# Side-chain substitutions in a nanobody designed against a plant lipase

The target is a triacylglycerol lipase 2-like protein from flowering plants (Mesangiospermae), and the sequence used may represent a single domain of it. The site combines β-strand residues with neighbouring helices and loops.

Target sequence: MPHTDLIILTPGPVIPSFTGTLIALAAISQNKLVDMLRSAALLSPIAYLGQVRSPLAKSASKDFIAEGLYWLGIHEFDPRGDAVVKLLQKICQDPGNNCSDLMSSFTGPNCCVNSSRTDIFLEHEPQATATKNMVHIAQMTRKGTIEKYDYGNDEENNKHYGQPTPPKYIMANIPNDIPLFLGYGGADYLSDVTDVQTLLDKLQNHDPDKLVLQYREDYAHADFVFGMNAKQVVYNPIMAFFKLN

Starting nanobody (VHH): QVQLQESGGGLVQAGGSLRLSCAASGGISSDGYMAWFRQAPGKAREFAAGIFLSSGRTDYEDSVKGRFTISRDNAKNTMYLQMNSLKPEDTAVYYCAARQAYTEDGTTYLYPYRYWGKGTQVTVSS

Predicted complex (target, then binder):
């Protein structure tokens, strides 16, 4: 396949989608990928994570669950593994957590996905990732920042970065002339509308003719990719956007 | 051309209340969105609360949820922010912002925040 100037970045149903949009935004903010990129569509974009509404993501971040797994020597996070499934069941038994549907508790209430088998989905669909990646996401969720990995103290950060704190990714450094399509949902627990507002403030100098902002009040995280109406609602407008740019 | 003017800022003791107003002239579409941003000294500007003018749907940053209430009066083209149980950390310049929008087949397309007020100072003493 020749190099394409077009990227569609989707959230996916679980953790890989978290890293996809975040990695792309971080790379573009550092003027990477720009030579290979004509335009981009970012669906349910994971960028700022400070306002996530997902009870599972909030509890895991607040209680340092990923750090606990990492320090126990579990260096691969497998969301389908017995240990993770049992941990999620324990989190969902707490009185403050409503996890009657684990997918909806994680992504938000998807309006338009046929999700009759959410328990099977959670056991079979998420892919493994390095536990360090989950620690990194949890750090950014707690801090509300987009930054490199925090090694936990000034000395270790200095070894890796030449400074005592992780370098931040500056979203305002995203080139103002790259055509961007951003789709986000009012019911999305992971790409929360308030975190999206923070991102949009950093893009305040983006060329308005190069920025399309699609909002669906009824969409949650997975609707943009797996929604029964996503072709007409999301993908057809994206294709029209790509033809113009 | 839309113009935004904030008012209602001032000095208040911790635990007190203030009500900010943002008067809009020039007309925002019925599908438009208005928001309050705030900027504390030495910090980046951040979203605090927003409202869709047609539906009345509101969005709140977690640190203000339950204490701040955003509302609008479409007849007066004015948005309000009722701030209760104020804390010293709420000290900031508060900016009104607006964006136009249109809705097609249940999908809202939003323009970037193009219209900003000059800001109003809120100071909460301990």
């Amino acid at each position: 396949m020749p190099h394409t100037d077009l990227i569609i970045l989707t959230p996916g149903p679980v953790i890989p989608s978290f890293t996809g949009t975040l990695i792309a935004l971080a790379a573009i903010s550092q003027n990477k990928l720009v030579d290979m990129l004509r335009s981009a569509a970012l669906l349910s974009p994971i960028a700022y994570l400070g306002q996530v509404r997902s009870p599972l993501a909030k509890s895991a971040s607040k209680d340092f669950i990923a750090e606990g797994l990492y320090w126990l020597g579990i260096h691969e996070f497998d969301p389908r593994g017995d240990a993770v499934v049992k941990l999620l069941q324990k989190i969902c038994q707490d009185p403050g957590n409503n996890c009657s549907d684990l997918m909806s508790s994680f992504t938000g209430p998807n309006c338009c996905v046929n999700s009759s088998r959410t328990d099977i989905f959670l056991e079979h669909e998420p892919q493994a990732t390095a536990t360090k990646n989950m620690v990194h996401i949890a750090q950014m969720t707690r801090k509300g920042t987009i930054e490199k990995y925090d090694y936990g103290n000034d000395e270790e950060n200095n070894k890796h970065y030449g400074q005592p704190t992780p370098p931040k990714y500056i979203m305002a450094n995203i080139p103002n002339d790259i055509p961007l399509f951003l789709g986000y949902g009012g019911a999305d627990y992971l790409s929360d509308v308030t975190d999206v507002q923070t991102l949009l403030d950093k893009l305040q100098n983006h060329d308005p003719d190069k920025l399309v902002l699609q909002y669906r009040e009824d969409y949650a995280h997975a609707d943009f990719v797996f929604g029964m109406n996503a072709k007409q609602v999301v993908y057809n407008p994206i294709m029209a956007f790509f033809k113009l740019n | 051309q839309v113009q935004l003017q904030e008012s209602g800022g001032g000095l208040v003791q911790a635990g007190g209340s203030l009500r900010l107003s943002c008067a809009a002239s020039g007309g925002i579409s019925s599908d438009g969105y208005m928001a309050w941003f705030r900027q504390a000294p030495g910090k980046a500007r951040e979203f605090a609360a927003g409202i869709f003018l047609s539906s009345g749907r509101t969005d709140y940053e977690d640190s203000v949820k339950g204490r701040f209430t955003i509302s609008r009066d479409n007849a007066k083209n004015t948005m309000y922010l009722q701030m209760n149980s104020l804390k010293p950390e709420d000290t900031a310049v508060y900016y009104c912002a607006a964006r136009q929008a249109y809705t097609e087949d249940g999908t809202t397309y939003l323009y970037p925040y193009r219209y900003w007020g000059k800001g109003t100072q809120v100071t909460v003493s301990s």

In the starting model, the binder's third complementarity-determining region (CDR3) pairs its backbone with the target strand at Leu213 and Tyr215. CDR2 lies by target Tyr215 and Glu217, and framework residues meet the helical surface around target Gln197 and Asp201.

All structures and outcomes here are computed predictions, and binding has not been measured. Each candidate is built on, and compared with, the best design so far, called the working design.

## 1. p.Arg114Phe

The CDR3 substitution p.Arg114Phe is predicted to strengthen binding and enters the working design. The arginine only grazes target Pro208, and the phenylalanine only grazes target Gln197, so direct contact explains little. Elsewhere, binder Ser55 gains a hydrogen bond to target Glu217, and binder Leu110 and Pro112 settle against target Leu213 and Leu211, respectively, while binder Tyr113 loses its hydrogen bond to target Gln197. The ring may act indirectly, by adjusting how CDR3 sits.

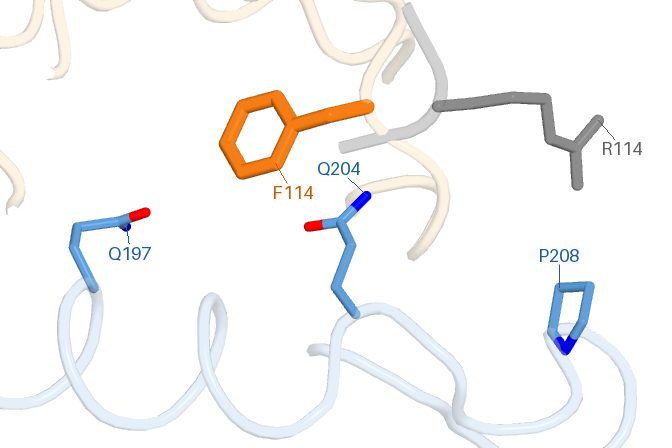
The p.Arg114Phe substitution, with the old side chain in gray, the new one in orange, and target Gln197, Gln204 and Pro208 in blue. Each close-up shows one of several predicted models, with close polar atoms joined by dashes; the description keeps to bonds found in a majority of the models.

## 2. p.Phe114Gly

Removing that side chain with p.Phe114Gly is expected to hurt. Glycine makes no lasting target contact, and several of the preceding changes reverse, including the bond from binder Ser55 and the packing of binder Leu110 against target Leu213. A more flexible loop is a plausible cause.

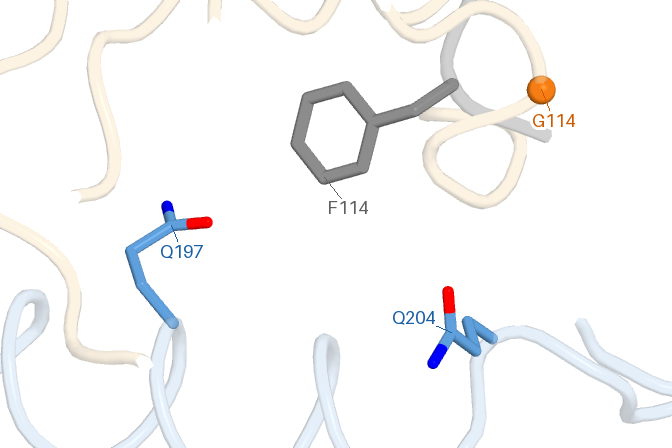
The p.Phe114Gly substitution beside target Gln197 and Gln204.

## 3. p.Arg57Ser

In CDR2, p.Arg57Ser is predicted to leave binding about the same and is not retained. The arginine lies against target Gly186 and Glu217 and hydrogen-bonds to target Tyr215 and the Gly186 backbone, but sits near the like-charged target Arg53. Serine instead hydrogen-bonds to Glu217. Relief from repulsion may offset the lost contacts.

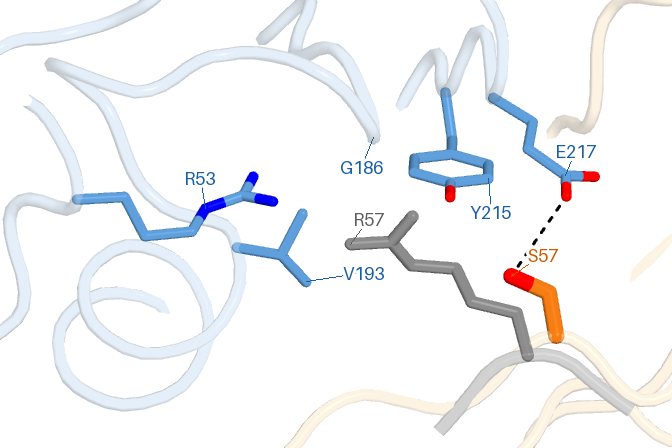
The p.Arg57Ser substitution with target Arg53, Gly186, Tyr215 and Glu217.

## 4. p.Thr108Ser

The candidate carrying p.Thr108Ser in CDR3 is expected to be a much weaker binder. Threonine pairs its backbone with target Tyr215 and rests against that residue, whereas the serine variant cannot be placed reliably on the target. Serine keeps the hydroxyl but lacks the methyl group, which suggests that nonpolar bulk or strand-favouring β-branching matters here.

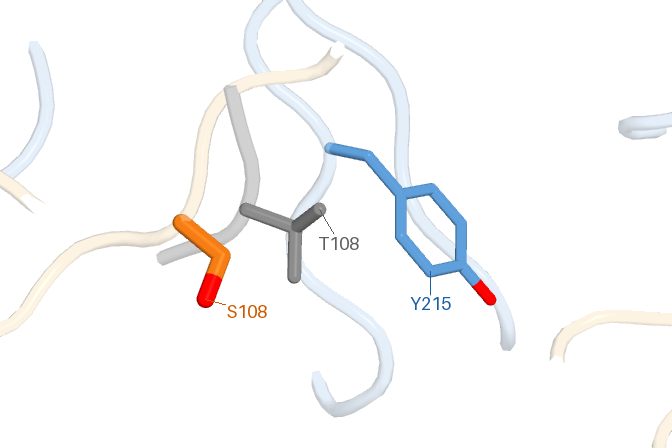
The p.Thr108Ser substitution next to target Tyr215.

## 5. p.Gly106Tyr

Also in CDR3, p.Gly106Tyr is predicted to weaken binding greatly. Glycine only brushes target Arg216. With tyrosine, the binder docks differently, and the new residue meets target Leu22, Ile23, His136 and Met140 while its backbone hydrogen-bonds to target Tyr169. The original arrangement may need glycine's small size or backbone freedom.

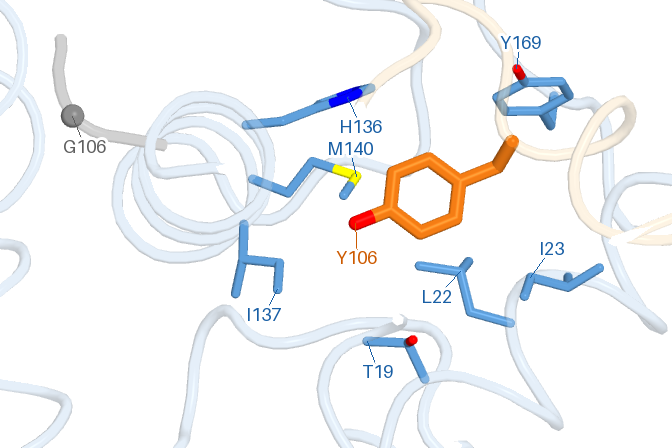
The p.Gly106Tyr substitution among target Leu22, Ile23, His136, Met140 and Tyr169, with the earlier binder superposed on the candidate's pose.

## 6. p.Arg99Ile/p.Thr107His

The paired CDR3 substitutions p.Arg99Ile/p.Thr107His are expected to hurt severely. In the working design, binder Arg99 hydrogen-bonds to target Gln197, while binder Thr107 lies against target Gln214 and Arg216 and hydrogen-bonds to the latter. The candidate yields no dependable model of the complex. Losing these polar contacts may be responsible, but the two effects cannot be separated.

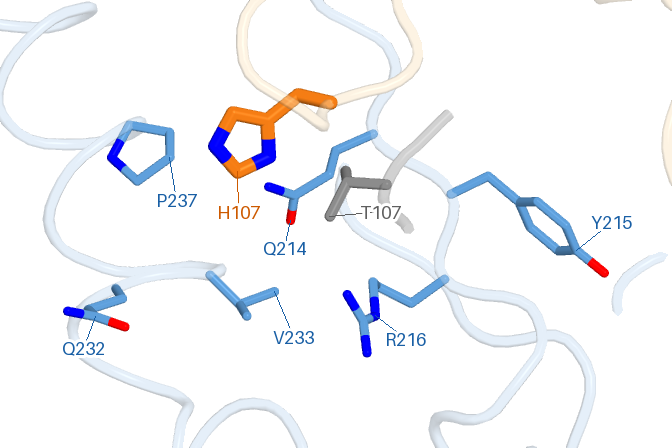
The p.Thr107His substitution, superposed on the working design's pose, with target Gln214, Tyr215 and Arg216.

## 7. p.Phe114Val

With p.Phe114Val, the nanobody is expected to be a weaker binder. Valine loses the ring's marginal contact with target Gln197. As with glycine, binder Tyr113 regains its bond to that glutamine and binder Ser55 loses its bond to target Glu217. Hydrophobicity alone therefore seems insufficient, and the ring's size or shape may matter.

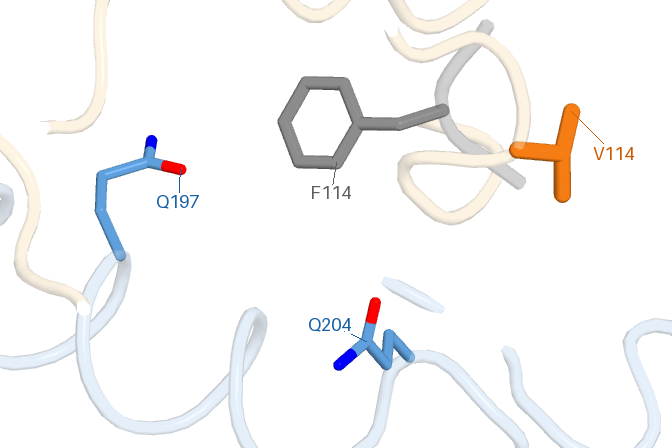
The p.Phe114Val substitution near target Gln197 and Gln204.

## 8. p.Tyr109Leu/p.Phe114Leu

Replacing two CDR3 aromatic residues, p.Tyr109Leu/p.Phe114Leu, is predicted to weaken binding sharply. Binder Tyr109 ordinarily covers target Val212 and Gln214 and hydrogen-bonds to the glutamine, while binder Phe114 hardly reaches the target. The leucine variant has no trustworthy placement. Leucine offers neither a flat ring nor a hydroxyl, but either substitution could account for the loss.

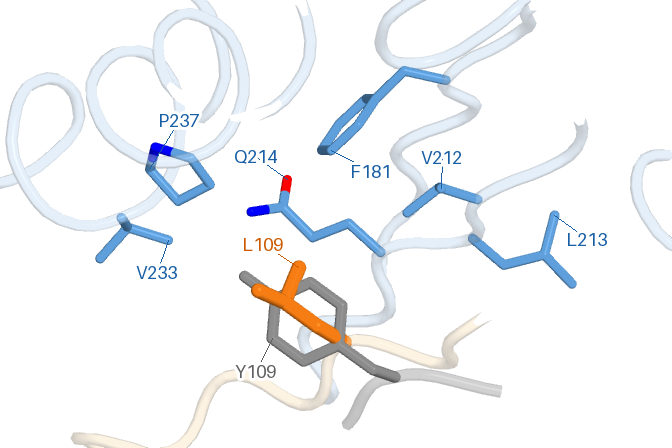
The p.Tyr109Leu substitution with target Val212, Leu213 and Gln214.

## 9. p.Arg99Tyr

Near the start of CDR3, p.Arg99Tyr is expected to hurt greatly. Arginine hydrogen-bonds to target Gln197, and with tyrosine the binder's position becomes uncertain. This candidate isolates position 99 and suggests that a rigid ring cannot replace arginine's long, flexible, charged side chain.

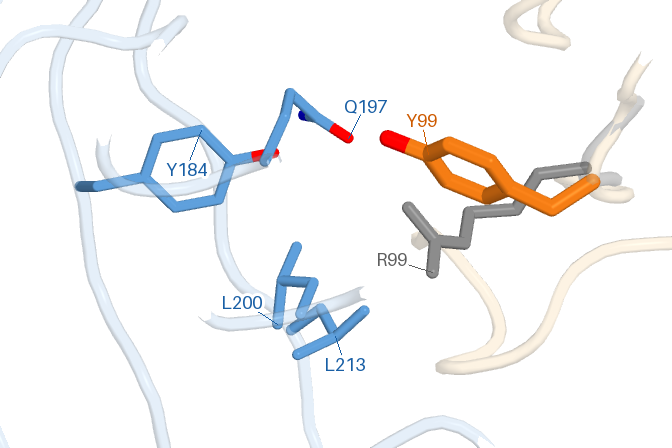
The p.Arg99Tyr substitution, superposed on the working design's pose, with target Tyr184, Gln197, Leu200 and Leu213.

## 10. p.Phe52Trp

Little change in binding is predicted for p.Phe52Trp in CDR2, and phenylalanine stays. Both rings rest against target Tyr215, so the larger one apparently adds little. Binder Arg57 gains a hydrogen bond to the backbone of target Glu217, and binder Glu61 meets target Gln51. The bond from binder Ser55 disappears, suggesting that it is not essential.

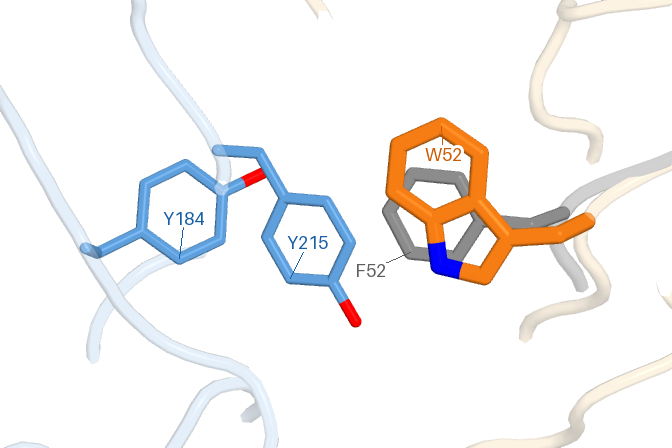
The p.Phe52Trp substitution beside target Tyr184 and Tyr215.

## 11. p.Thr107Val/p.Leu110Ile

The CDR3 combination p.Thr107Val/p.Leu110Ile is predicted to weaken binding. Valine still touches target Gln214 but loses threonine's packing and hydrogen bond with target Arg216, and the backbone of binder Asp105 also releases that arginine. Isoleucine preserves the backbone pairing and packing with target Leu213 but exchanges target Tyr184 for Tyr215, while binder Phe52 gains contact with target Val193. The missing hydroxyl is a plausible cause, although neither substitution is examined alone.

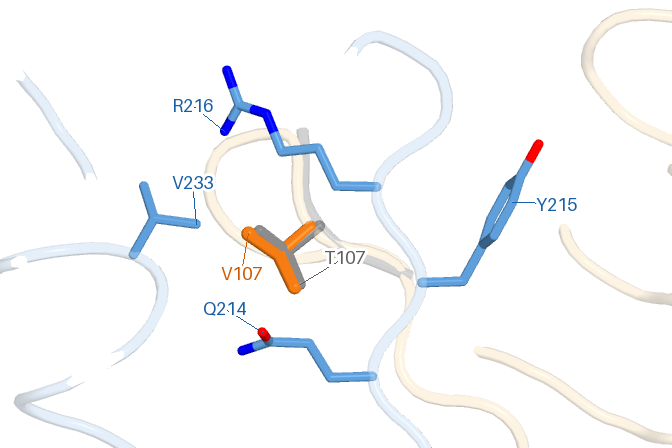
The p.Thr107Val substitution with target Gln214, Tyr215, Arg216 and Val233.

## 12. p.Asp105Glu

Lengthening an acidic CDR3 side chain with p.Asp105Glu is expected to be roughly neutral, so aspartate remains. The backbone hydrogen bond to target Arg216 persists, and glutamate adds one to target Gln232. That bond may merely repay the cost of desolvating and ordering a longer side chain.

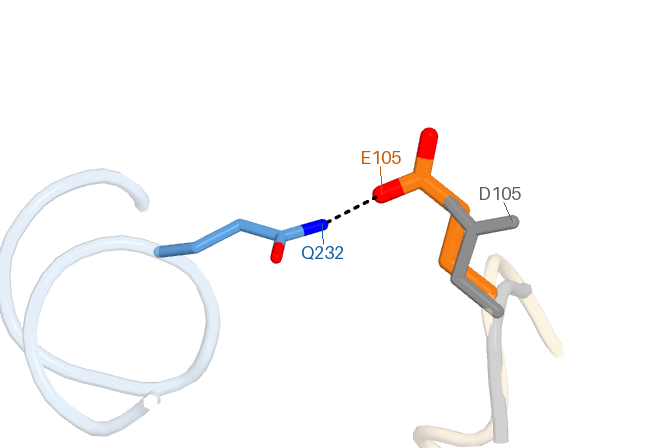
The p.Asp105Glu substitution next to target Gln232.

## 13. p.Thr108Ile/p.Tyr113Arg

Together, the CDR3 substitutions p.Thr108Ile/p.Tyr113Arg are expected to help, and both join the working design. Isoleucine keeps threonine's backbone pairing and packing with target Tyr215, consistent with a need for β-branched bulk rather than a hydroxyl. Where tyrosine only skims target Gln204, arginine lies against target Pro208, and binder Phe52 also gains contact with target Val193. Improved packing may explain the gain, but neither substitution can be credited individually.

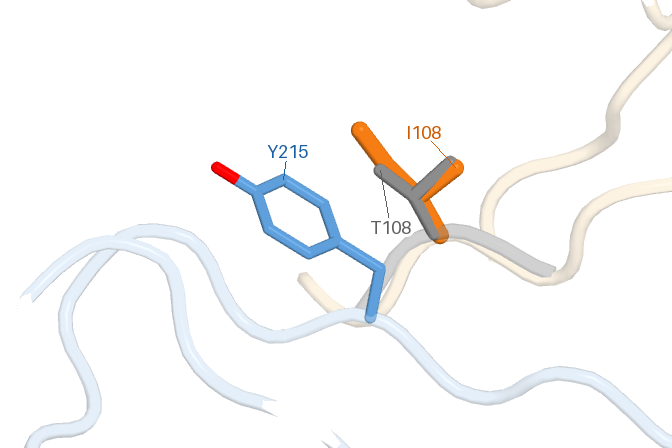
The p.Thr108Ile substitution beside target Tyr215.

## 14. p.Tyr111Arg

Predicted binding is essentially unchanged by p.Tyr111Arg in CDR3, which is not adopted. Tyrosine rests on target Pro208, whereas arginine finds no stable partner. The contact appears dispensable, perhaps because binder Pro112 and Arg113 also cover that proline, or because Pro112 now reaches target Leu213.

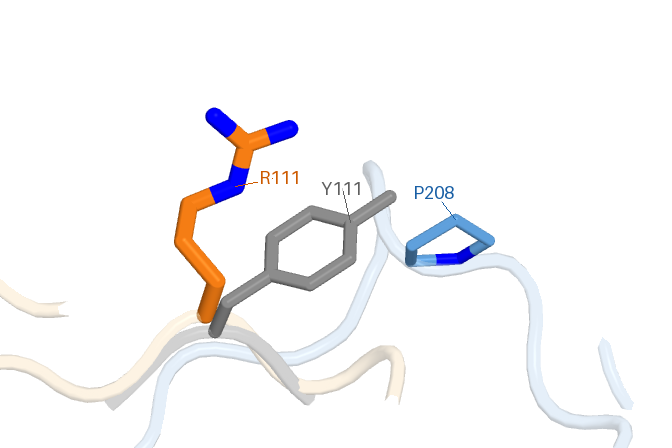
The p.Tyr111Arg substitution near target Pro208.

## The resulting design and the preferences of the site

The best design overall is candidate 13, which carries p.Thr108Ile/p.Tyr113Arg/p.Arg114Phe. It is expected to be a much stronger binder than the starting nanobody, and its interface is modelled with confidence.

Final sequence: QVQLQESGGGLVQAGGSLRLSCAASGGISSDGYMAWFRQAPGKAREFAAGIFLSSGRTDYEDSVKGRFTISRDNAKNTMYLQMNSLKPEDTAVYYCAARQAYTEDGTIYLYPRFYWGKGTQVTVSS

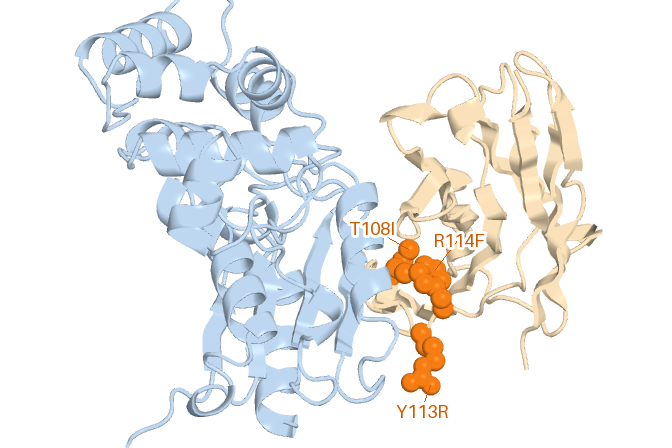
The final complex, with the target in pale blue, the binder in pale orange, and side chains that differ from the start as orange spheres.

The predictions favour a CDR3 that pairs with the target strand through the backbones of binder positions 108 and 110. Along this stretch of the binder they favour glycine at 106, threonine at 107, a β-branched residue at 108, tyrosine at 109 and leucine at 110, although the evidence for 107, 109 and 110 comes only from paired substitutions. They also favour arginine at 99, facing target Gln197, and phenylalanine at 114, probably for its effect on the loop. Arginine at 113 is supported only together with isoleucine at 108.

Binder framework residues Phe37, Arg45 and Phe47 also contact the target but are untested, while binder positions 52, 57, 105 and 111 accept the alternatives tried without gain. The changes to avoid, according to the predictions, are a ring at 99 or 106, trimming 108 to serine, a small side chain at 114 and, less certainly, giving up the hydrogen bonds to target Gln214 and Arg216.